Minibinder variants against the ribonuclease P protein component

The target was the protein component of bacterial ribonuclease P.

Target sequence: MTFPREARLVRRGEFDAVYRARRRRSSGHFTVFLRANALPHSRFGFSIKKALGNAVVRNRIRRRVREIVRCHQGEIPAGWDIVIHPKSAVARASFAGLRAELLQLLRDL

Starting binder sequence: QELLPMFDFEEEARSPEEARELRRELRREVRRLLRRHGAPPEEQLSDRRTIQFIMNHMEEIDEFLAEFRRRKAAQ

Folding the sequences together gives this model.
């Protein structure tokens, strides 16, 4: 299952607006940037750096992180543009561990 | 806009003095990273390109911020 298009950040200008809002949170496996939006839902962008691996590895990381967000949208507050940057350690982490960590990072927005 | 437009130093620091210190030290670190990676000097970059560079080296920046905080906590 995929995100609906309206729940995705894809344009550079959308990412830049989030970064310029200066709201950052960090954990062992993620850095996230946040910007309040005026929408009835949150939107998600994923920034997977080339240093994290080849295309196969990066696509796997992207799929795992998107799956967490997709399956747990009800636990993530609405009304935010969120850009998620996985760190290098993410490749070695369990899915359950990443899920708990990411949901905690996005709690209480 | 100014250098490091994606950071709120008042939020990153515990006092105005610490915020000024962090701004100086992070600017030095970004300049060091620019040189290390062969990028143009900071003064030749637009805000957008500076943000892009910082985001591309986020893990190094986060490690720097964590070390800064450990050092200040020991004081």
């Amino acid at each position: 299952m995929t995100f609906p298009r309206e729940a995705r950040l894809v344009r550079r200008g959308e990412f830049d607006a989030v970064y310029r809002a200066r709201r950052r949170r960090s954990s062992g496996h993620f850095t996230v940037f946040l910007r309040a939006n005026a929408l009835p839902h949150s939107r998600f962008g994923f920034s997977i750096k080339k240093a994290l691996g080849n295309a196969v590895v990066r696509n796997r990381i992207r799929r795992r992180v998107r799956e967490i967000v997709r399956c747990h949208q009800g636990e993530i507050p609405a009304g935010w543009d969120i850009v998620i940057h996985p760190k290098s350690a993410v490749a070695r982490a369990s899915f359950a561990g990443l899920r708990a960590e990411l949901l905690q990072l996005l709690r209480d927005l | 806009q100014e250098l490091l437009p994606m950071f709120d130093f008042e939020e990153e620091a515990r006092s105005p003095e610490e915020a000024r210190e962090l701004r100086r030290e992070l600017r030095r670190e970004v300049r060091r990273l620019l040189r290390r990676h062969g990028a143009p000097p900071e003064e030749q970059l637009s805000d957008r390109r500076t943000i892009q560079f910082i985001m591309n080296h986020m893990e190094e920046i986060d490690e720097f911020l964590a070390e800064f905080r450990r050092r200040k906590a020991a004081q």

All structures and changes in binding described here were predicted by computation, and none was measured in the laboratory.

Mutant 1. The swap Glu12→Ile, in a binder loop, was predicted to be deleterious. Glu12 had formed a salt bridge with target Arg24, which an uncharged isoleucine cannot do. The mutant could not be placed reliably on the target, so the lost charge pair was only a likely cause.

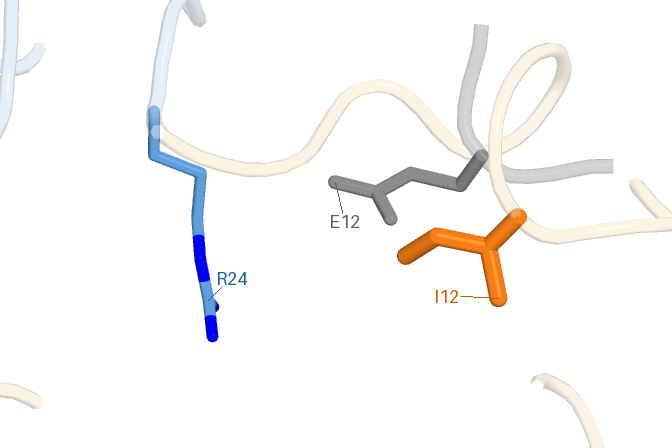
Binder swap Glu12→Ile, with the old side chain in gray, the new one in orange and target Arg24 in blue. Dashes in these pictures mark polar contacts in a single prediction; the text follows the consensus of the predictions, so the two can differ.

Mutant 2. With Asp62→Ser, in the binder's second helix, computed binding went down from that of the starting design. Asp62 had made salt bridges with target Arg24 and Lys87 and a hydrogen bond to Thr31. No dependable complex emerged with serine, suggesting that a neutral hydroxyl was a poor substitute for a carboxylate between basic residues.

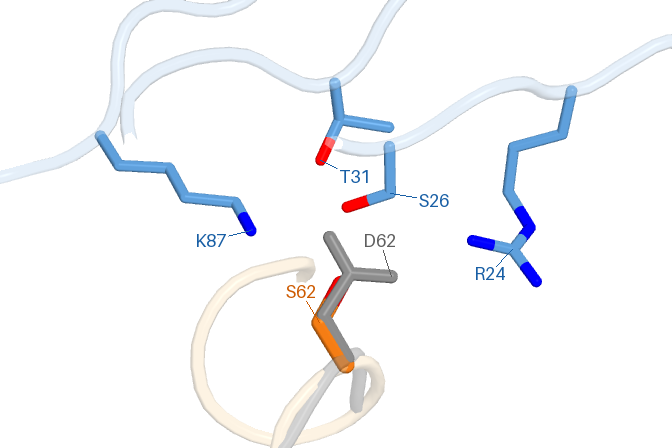
Asp62→Ser overlaid on the earlier pose, with target Arg24, Ser26, Thr31 and Lys87.

Mutant 3. The predicted effect of Met6→Gln, in the binder's N-terminal loop, was negative. Met6 had rested against target Tyr19, whereas the mutant's position was uncertain. Glutamine is similar in length, but its polar amide probably suited the aromatic ring less well.

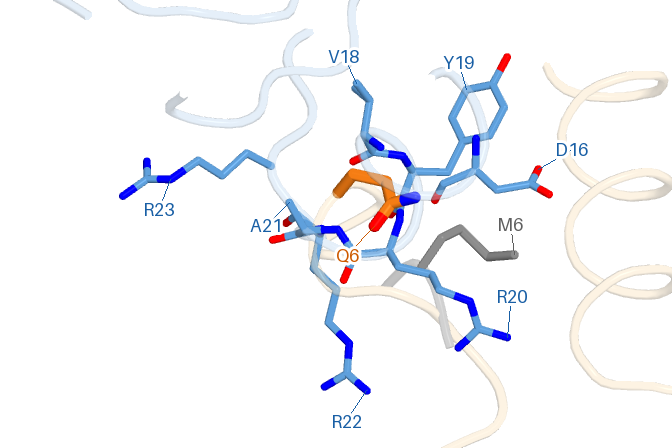
Met6→Gln overlaid on the earlier pose, with target Tyr19 and neighbors including Arg20 and Arg22.

Mutant 4. Met6→Asp, at the same binder position, also lowered computed binding. A short, charged side chain presumably could not reproduce the nonpolar contact with target Tyr19, and no clear binding mode was found. The starting design remained the best design so far.

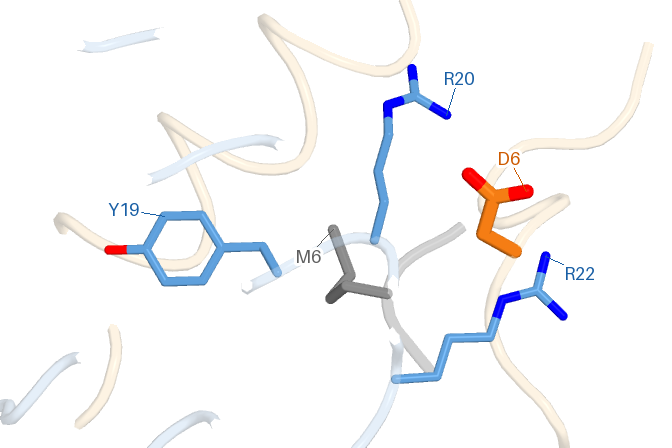
Met6→Asp overlaid on the earlier pose, with target Tyr19, Arg20 and Arg22.

Mutant 5. Met55→Leu, in the binder's second helix, was predicted to be beneficial. Like methionine, leucine lay against target Tyr19, Phe33 and His85. Elsewhere, target Phe33 gained a contact with binder Met6 and lost one with binder Met58. The branched, less flexible leucine may have fitted this aromatic patch more snugly, and the swap was carried forward.

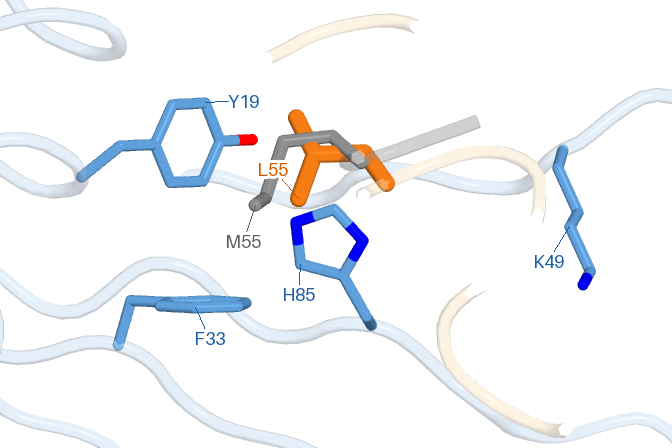
Met55→Leu with target Tyr19, Phe33, Lys49 and His85.

Mutant 6. On the new Leu55 background, the binder loop swap Asp8→Tyr sent computed binding sharply down. Asp8 had only grazed target Arg22, and the mutant had no well-defined placement. That marginal contact did not explain so large an effect, although losing a negative charge near a basic surface may have contributed.

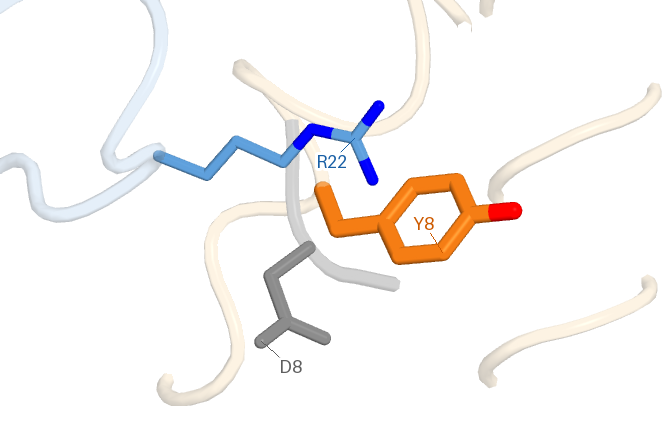
Asp8→Tyr overlaid on the earlier pose, with target Arg22.

Mutant 7. Asp62→Ser, now in the binder carrying Leu55, was predicted to be strongly deleterious. Here the aspartate had paired with target Arg24 and Lys87 and hydrogen-bonded to Ser26 and Thr31. Serine again left the complex unresolved, consistent with a need for charge in this polar network.

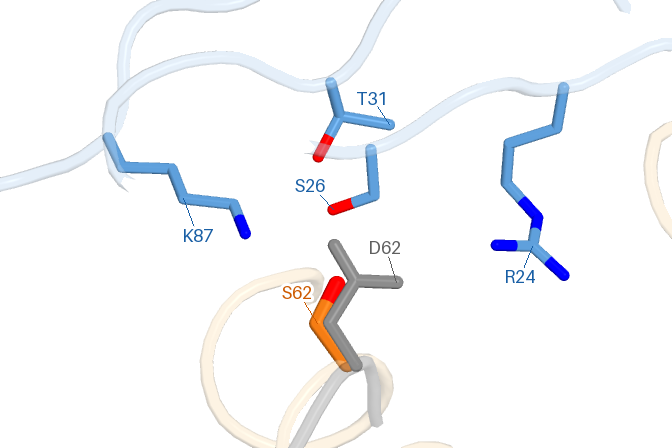
Asp62→Ser overlaid on the pose of the Leu55 design, with target Arg24, Ser26, Thr31 and Lys87.

Mutant 8. Leu65→Asp, in the binder's second helix, had a large negative predicted effect. Leu65 had made only light contact with target Arg24. Although aspartate could in principle pair with that arginine, no reliable arrangement was obtained. The position may have needed a larger, less polar side chain, and aspartate also tends to destabilize helices.

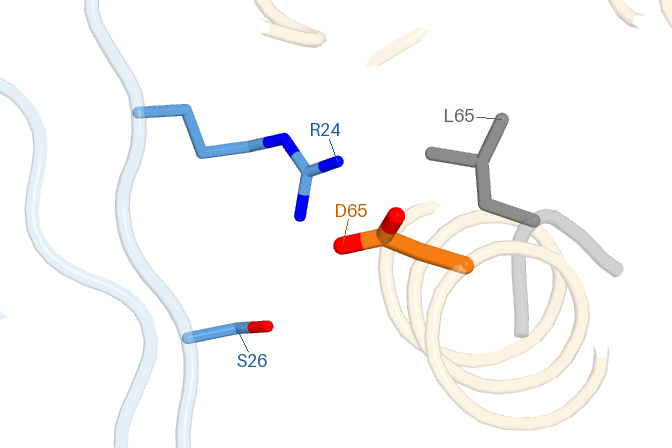
Leu65→Asp with target Arg24 and Ser26.

Mutant 9. Computed binding fell steeply with Phe7→Gln, in the binder's N-terminal loop. Phe7 had just brushed target Arg22 and Arg24, and the mutant could not be positioned with confidence. The ring may have helped to shape the loop, since its slight target contacts did not account for the loss.

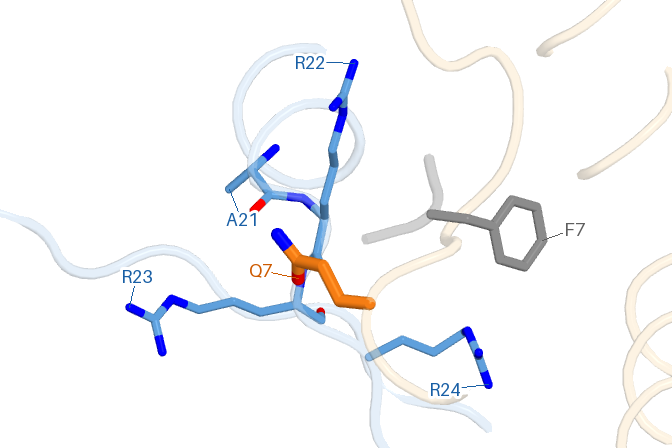
Phe7→Gln overlaid on the earlier pose, with target Ala21, Arg22, Arg23 and Arg24.

Mutant 10. The binder swap Asp62→Gly was predicted to be highly deleterious. It removed the side chain that had engaged target Arg24, Ser26, Thr31 and Lys87, and the binding mode became uncertain. Glycine may also have loosened the helix, but the similar result with serine pointed to the missing carboxylate.

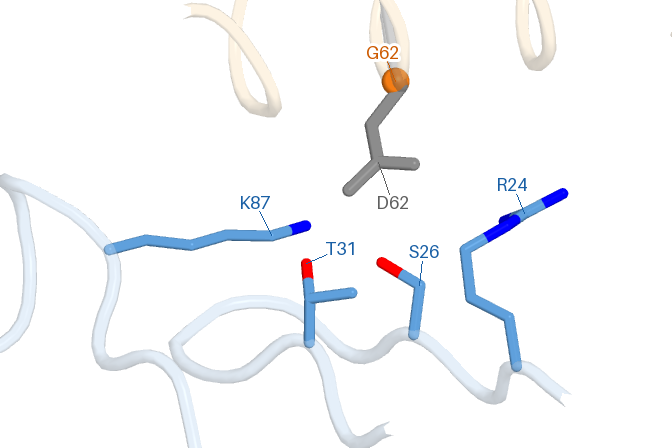
Asp62→Gly overlaid on the earlier pose, with target Arg24, Ser26, Thr31 and Lys87.

Mutant 11. For Glu12→Arg, in the binder loop, the predicted effect was negative. The salt bridge with target Arg24 disappeared, and the new arginine found no lasting partner. Binder Met6 also lost its packing against target Tyr19, as did binder Glu59 against target Ser88. Together with the isoleucine result, this suggested a preference for an acid at position 12.

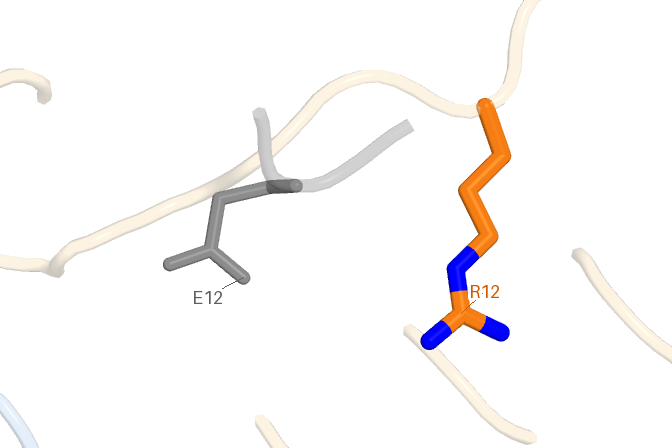
Glu12→Arg with the earlier binder overlaid on the new pose and no target residue near enough to be drawn.

Mutant 12. With Phe7→Trp in the binder, computed binding went down markedly. The glancing contacts with target Arg22 and Arg24 gave way to a poorly defined complex. Because both glutamine and a larger aromatic fared badly, the loop may have depended on the particular size and shape of phenylalanine.

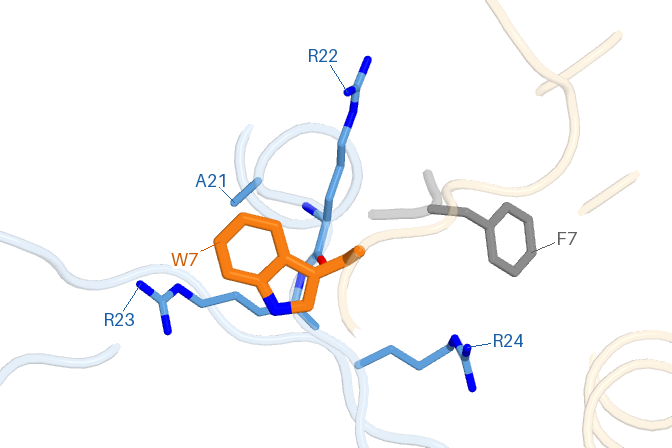
Phe7→Trp overlaid on the earlier pose, with target Ala21, Arg22, Arg23 and Arg24.

Mutant 13. Leu65→Tyr, in the binder's second helix, had a positive predicted effect. Tyrosine packed against target Arg24, which leucine had scarcely reached, while binder Asp62 lost its salt bridge to that residue. An aromatic ring offers a broad face to an arginine side chain, which may have outweighed the lost pairing. Tyr65 joined Leu55 in the best design so far.

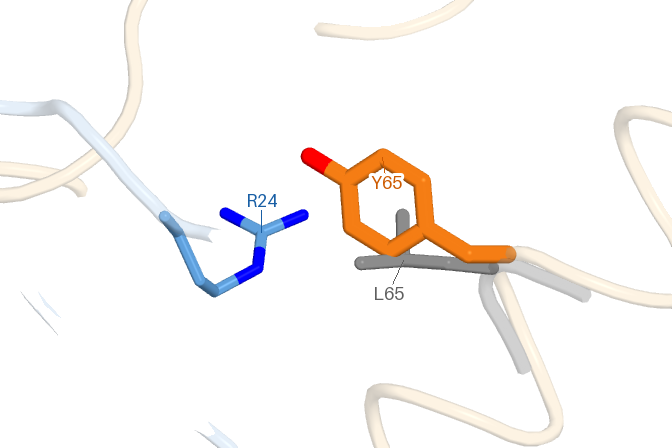
Leu65→Tyr with target Arg24.

Mutant 14. Leu55→His in the binder was predicted to be severely deleterious. Leucine had sat against target Tyr19, Phe33 and His85, and histidine yielded no trustworthy placement. Since methionine and leucine were both accommodated, the patch appeared to prefer an aliphatic side chain to a polar ring.

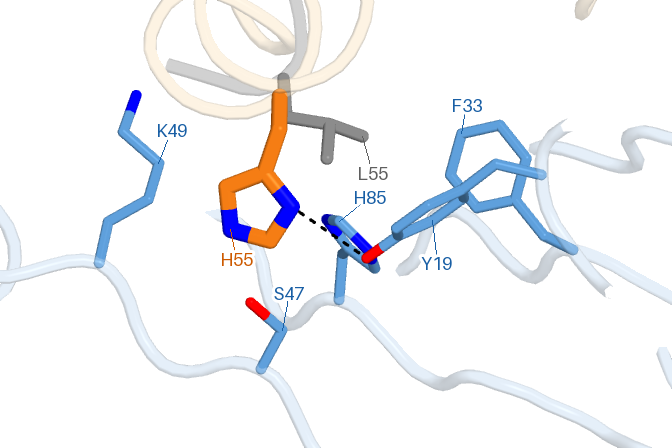
Leu55→His with target Tyr19, Phe33, Ser47, Lys49 and His85.

Mutant 15. Computed binding went up with Asp47→Leu, in the binder's second helix. A salt bridge with target Arg20 was replaced by packing against the same residue, and the backbone of binder Leu4 and Phe7 gained hydrogen bonds to target Arg22. The benefit may have come from contact with the nonpolar stem of Arg20, from better seating of the loop, or from both. Leu47 was retained alongside Leu55 and Tyr65.

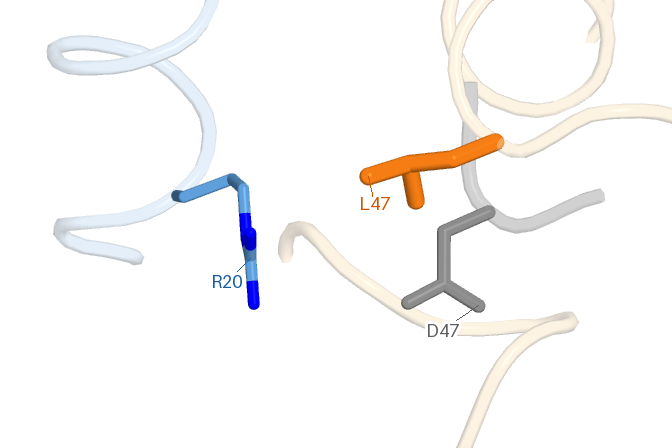
Asp47→Leu with target Arg20.

Mutant 16. The predicted effect of Met6→Pro, in the binder loop, was strongly negative. Met6 had contacted target Tyr19 and Phe33, whereas the mutant had no settled position. Proline probably lacked the reach for those rings, and it may have distorted the neighboring backbone that bonded to target Arg22.

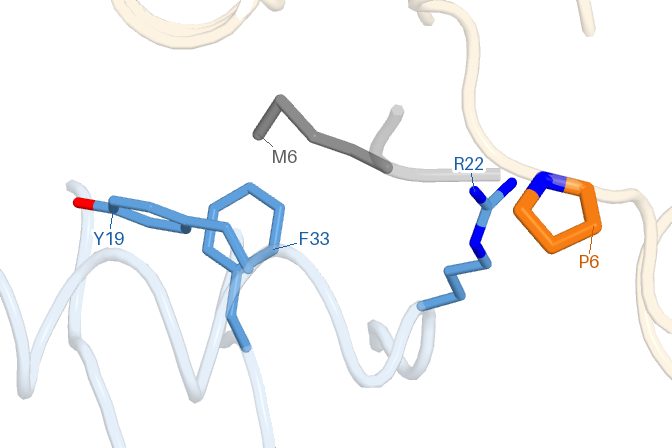
Met6→Pro overlaid on the earlier pose, with target Tyr19, Arg22 and Phe33.

Mutant 17. Arg48→Tyr, in the binder's second helix, greatly reduced computed binding. Arg48 had lain against target Arg12, despite their like charges, and formed a salt bridge with target Asp16. Tyrosine kept the packing but lost the bridge, and the binder shifted. Target Arg22 exchanged its hydrogen bonds to binder Leu4 and Phe7 for a backbone hydrogen bond and a salt bridge with binder Asp8, while binder Met6 left target Phe33 and met Arg20. The Asp16 pairing therefore seemed to help orient the binder, outweighing any repulsion.

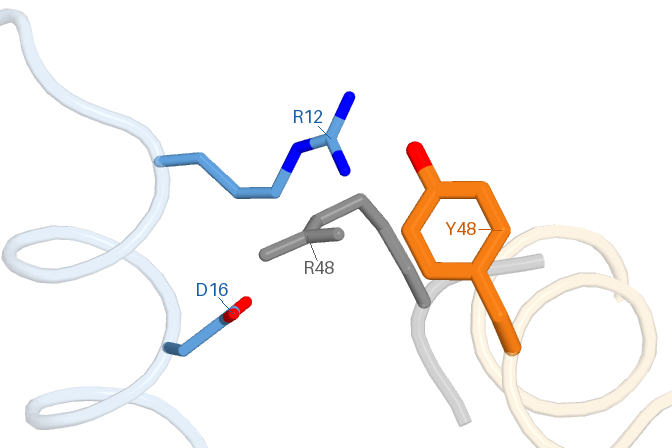
Arg48→Tyr with target Arg12 and Asp16.

Mutant 18. Met6→Glu in the binder was predicted to be strongly deleterious. It put a charge where methionine had touched target Tyr19 and Phe33, and no reliable complex resulted. As with the other swaps here, the likely cause was the loss of a long nonpolar side chain.

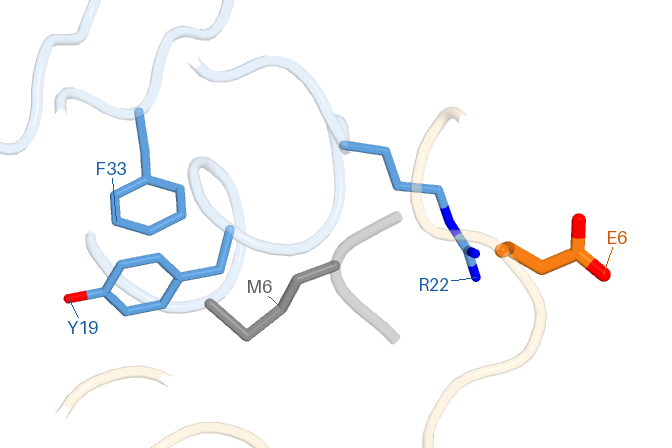
Met6→Glu overlaid on the earlier pose, with target Tyr19, Arg22 and Phe33.

The best design overall was mutant 15, which combined Asp47→Leu, Met55→Leu and Leu65→Tyr. Its computed binding was far better than that of the starting design, and its interface was predicted with confidence.

Final binder sequence: QELLPMFDFEEEARSPEEARELRRELRREVRRLLRRHGAPPEEQLSLRRTIQFILNHMEEIDEFYAEFRRRKAAQ

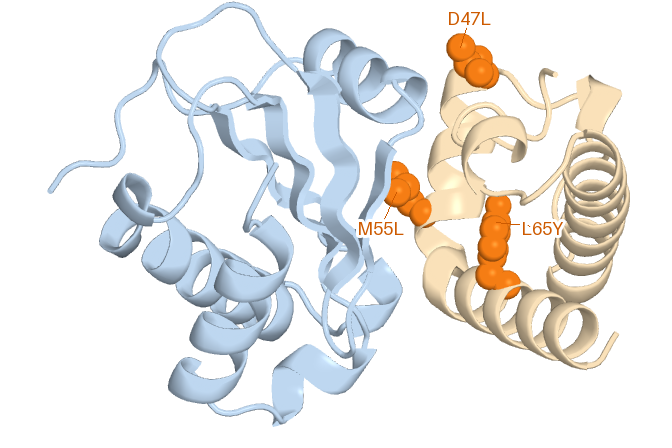
The final complex, with the target in pale blue, the binder in pale orange and the side chains that differ from the start as orange spheres.

Overall, the predictions favored a binder that covered the target's aromatic patch with nonpolar side chains: Leu55 against target Tyr19, Phe33 and His85, and Met6 against Tyr19 and Phe33. Around this patch they favored complementary charges, pairing binder Glu12, Arg48 and Asp62 with target Arg24, Asp16 and Lys87, respectively. Binder Ile51, Met58 and Glu59 also contacted the target but were not varied.

Not every contact with a target arginine called for an acid. Binder Leu47 against target Arg20 and binder Tyr65 against target Arg24 were both preferred to aspartate, and target Arg22 was held by the backbone of the binder loop. The predictions argued against polar residues at binder positions 6 and 55, proline at 6, glutamine or tryptophan in place of Phe7, and removing the existing charges at 8, 12, 48 and 62.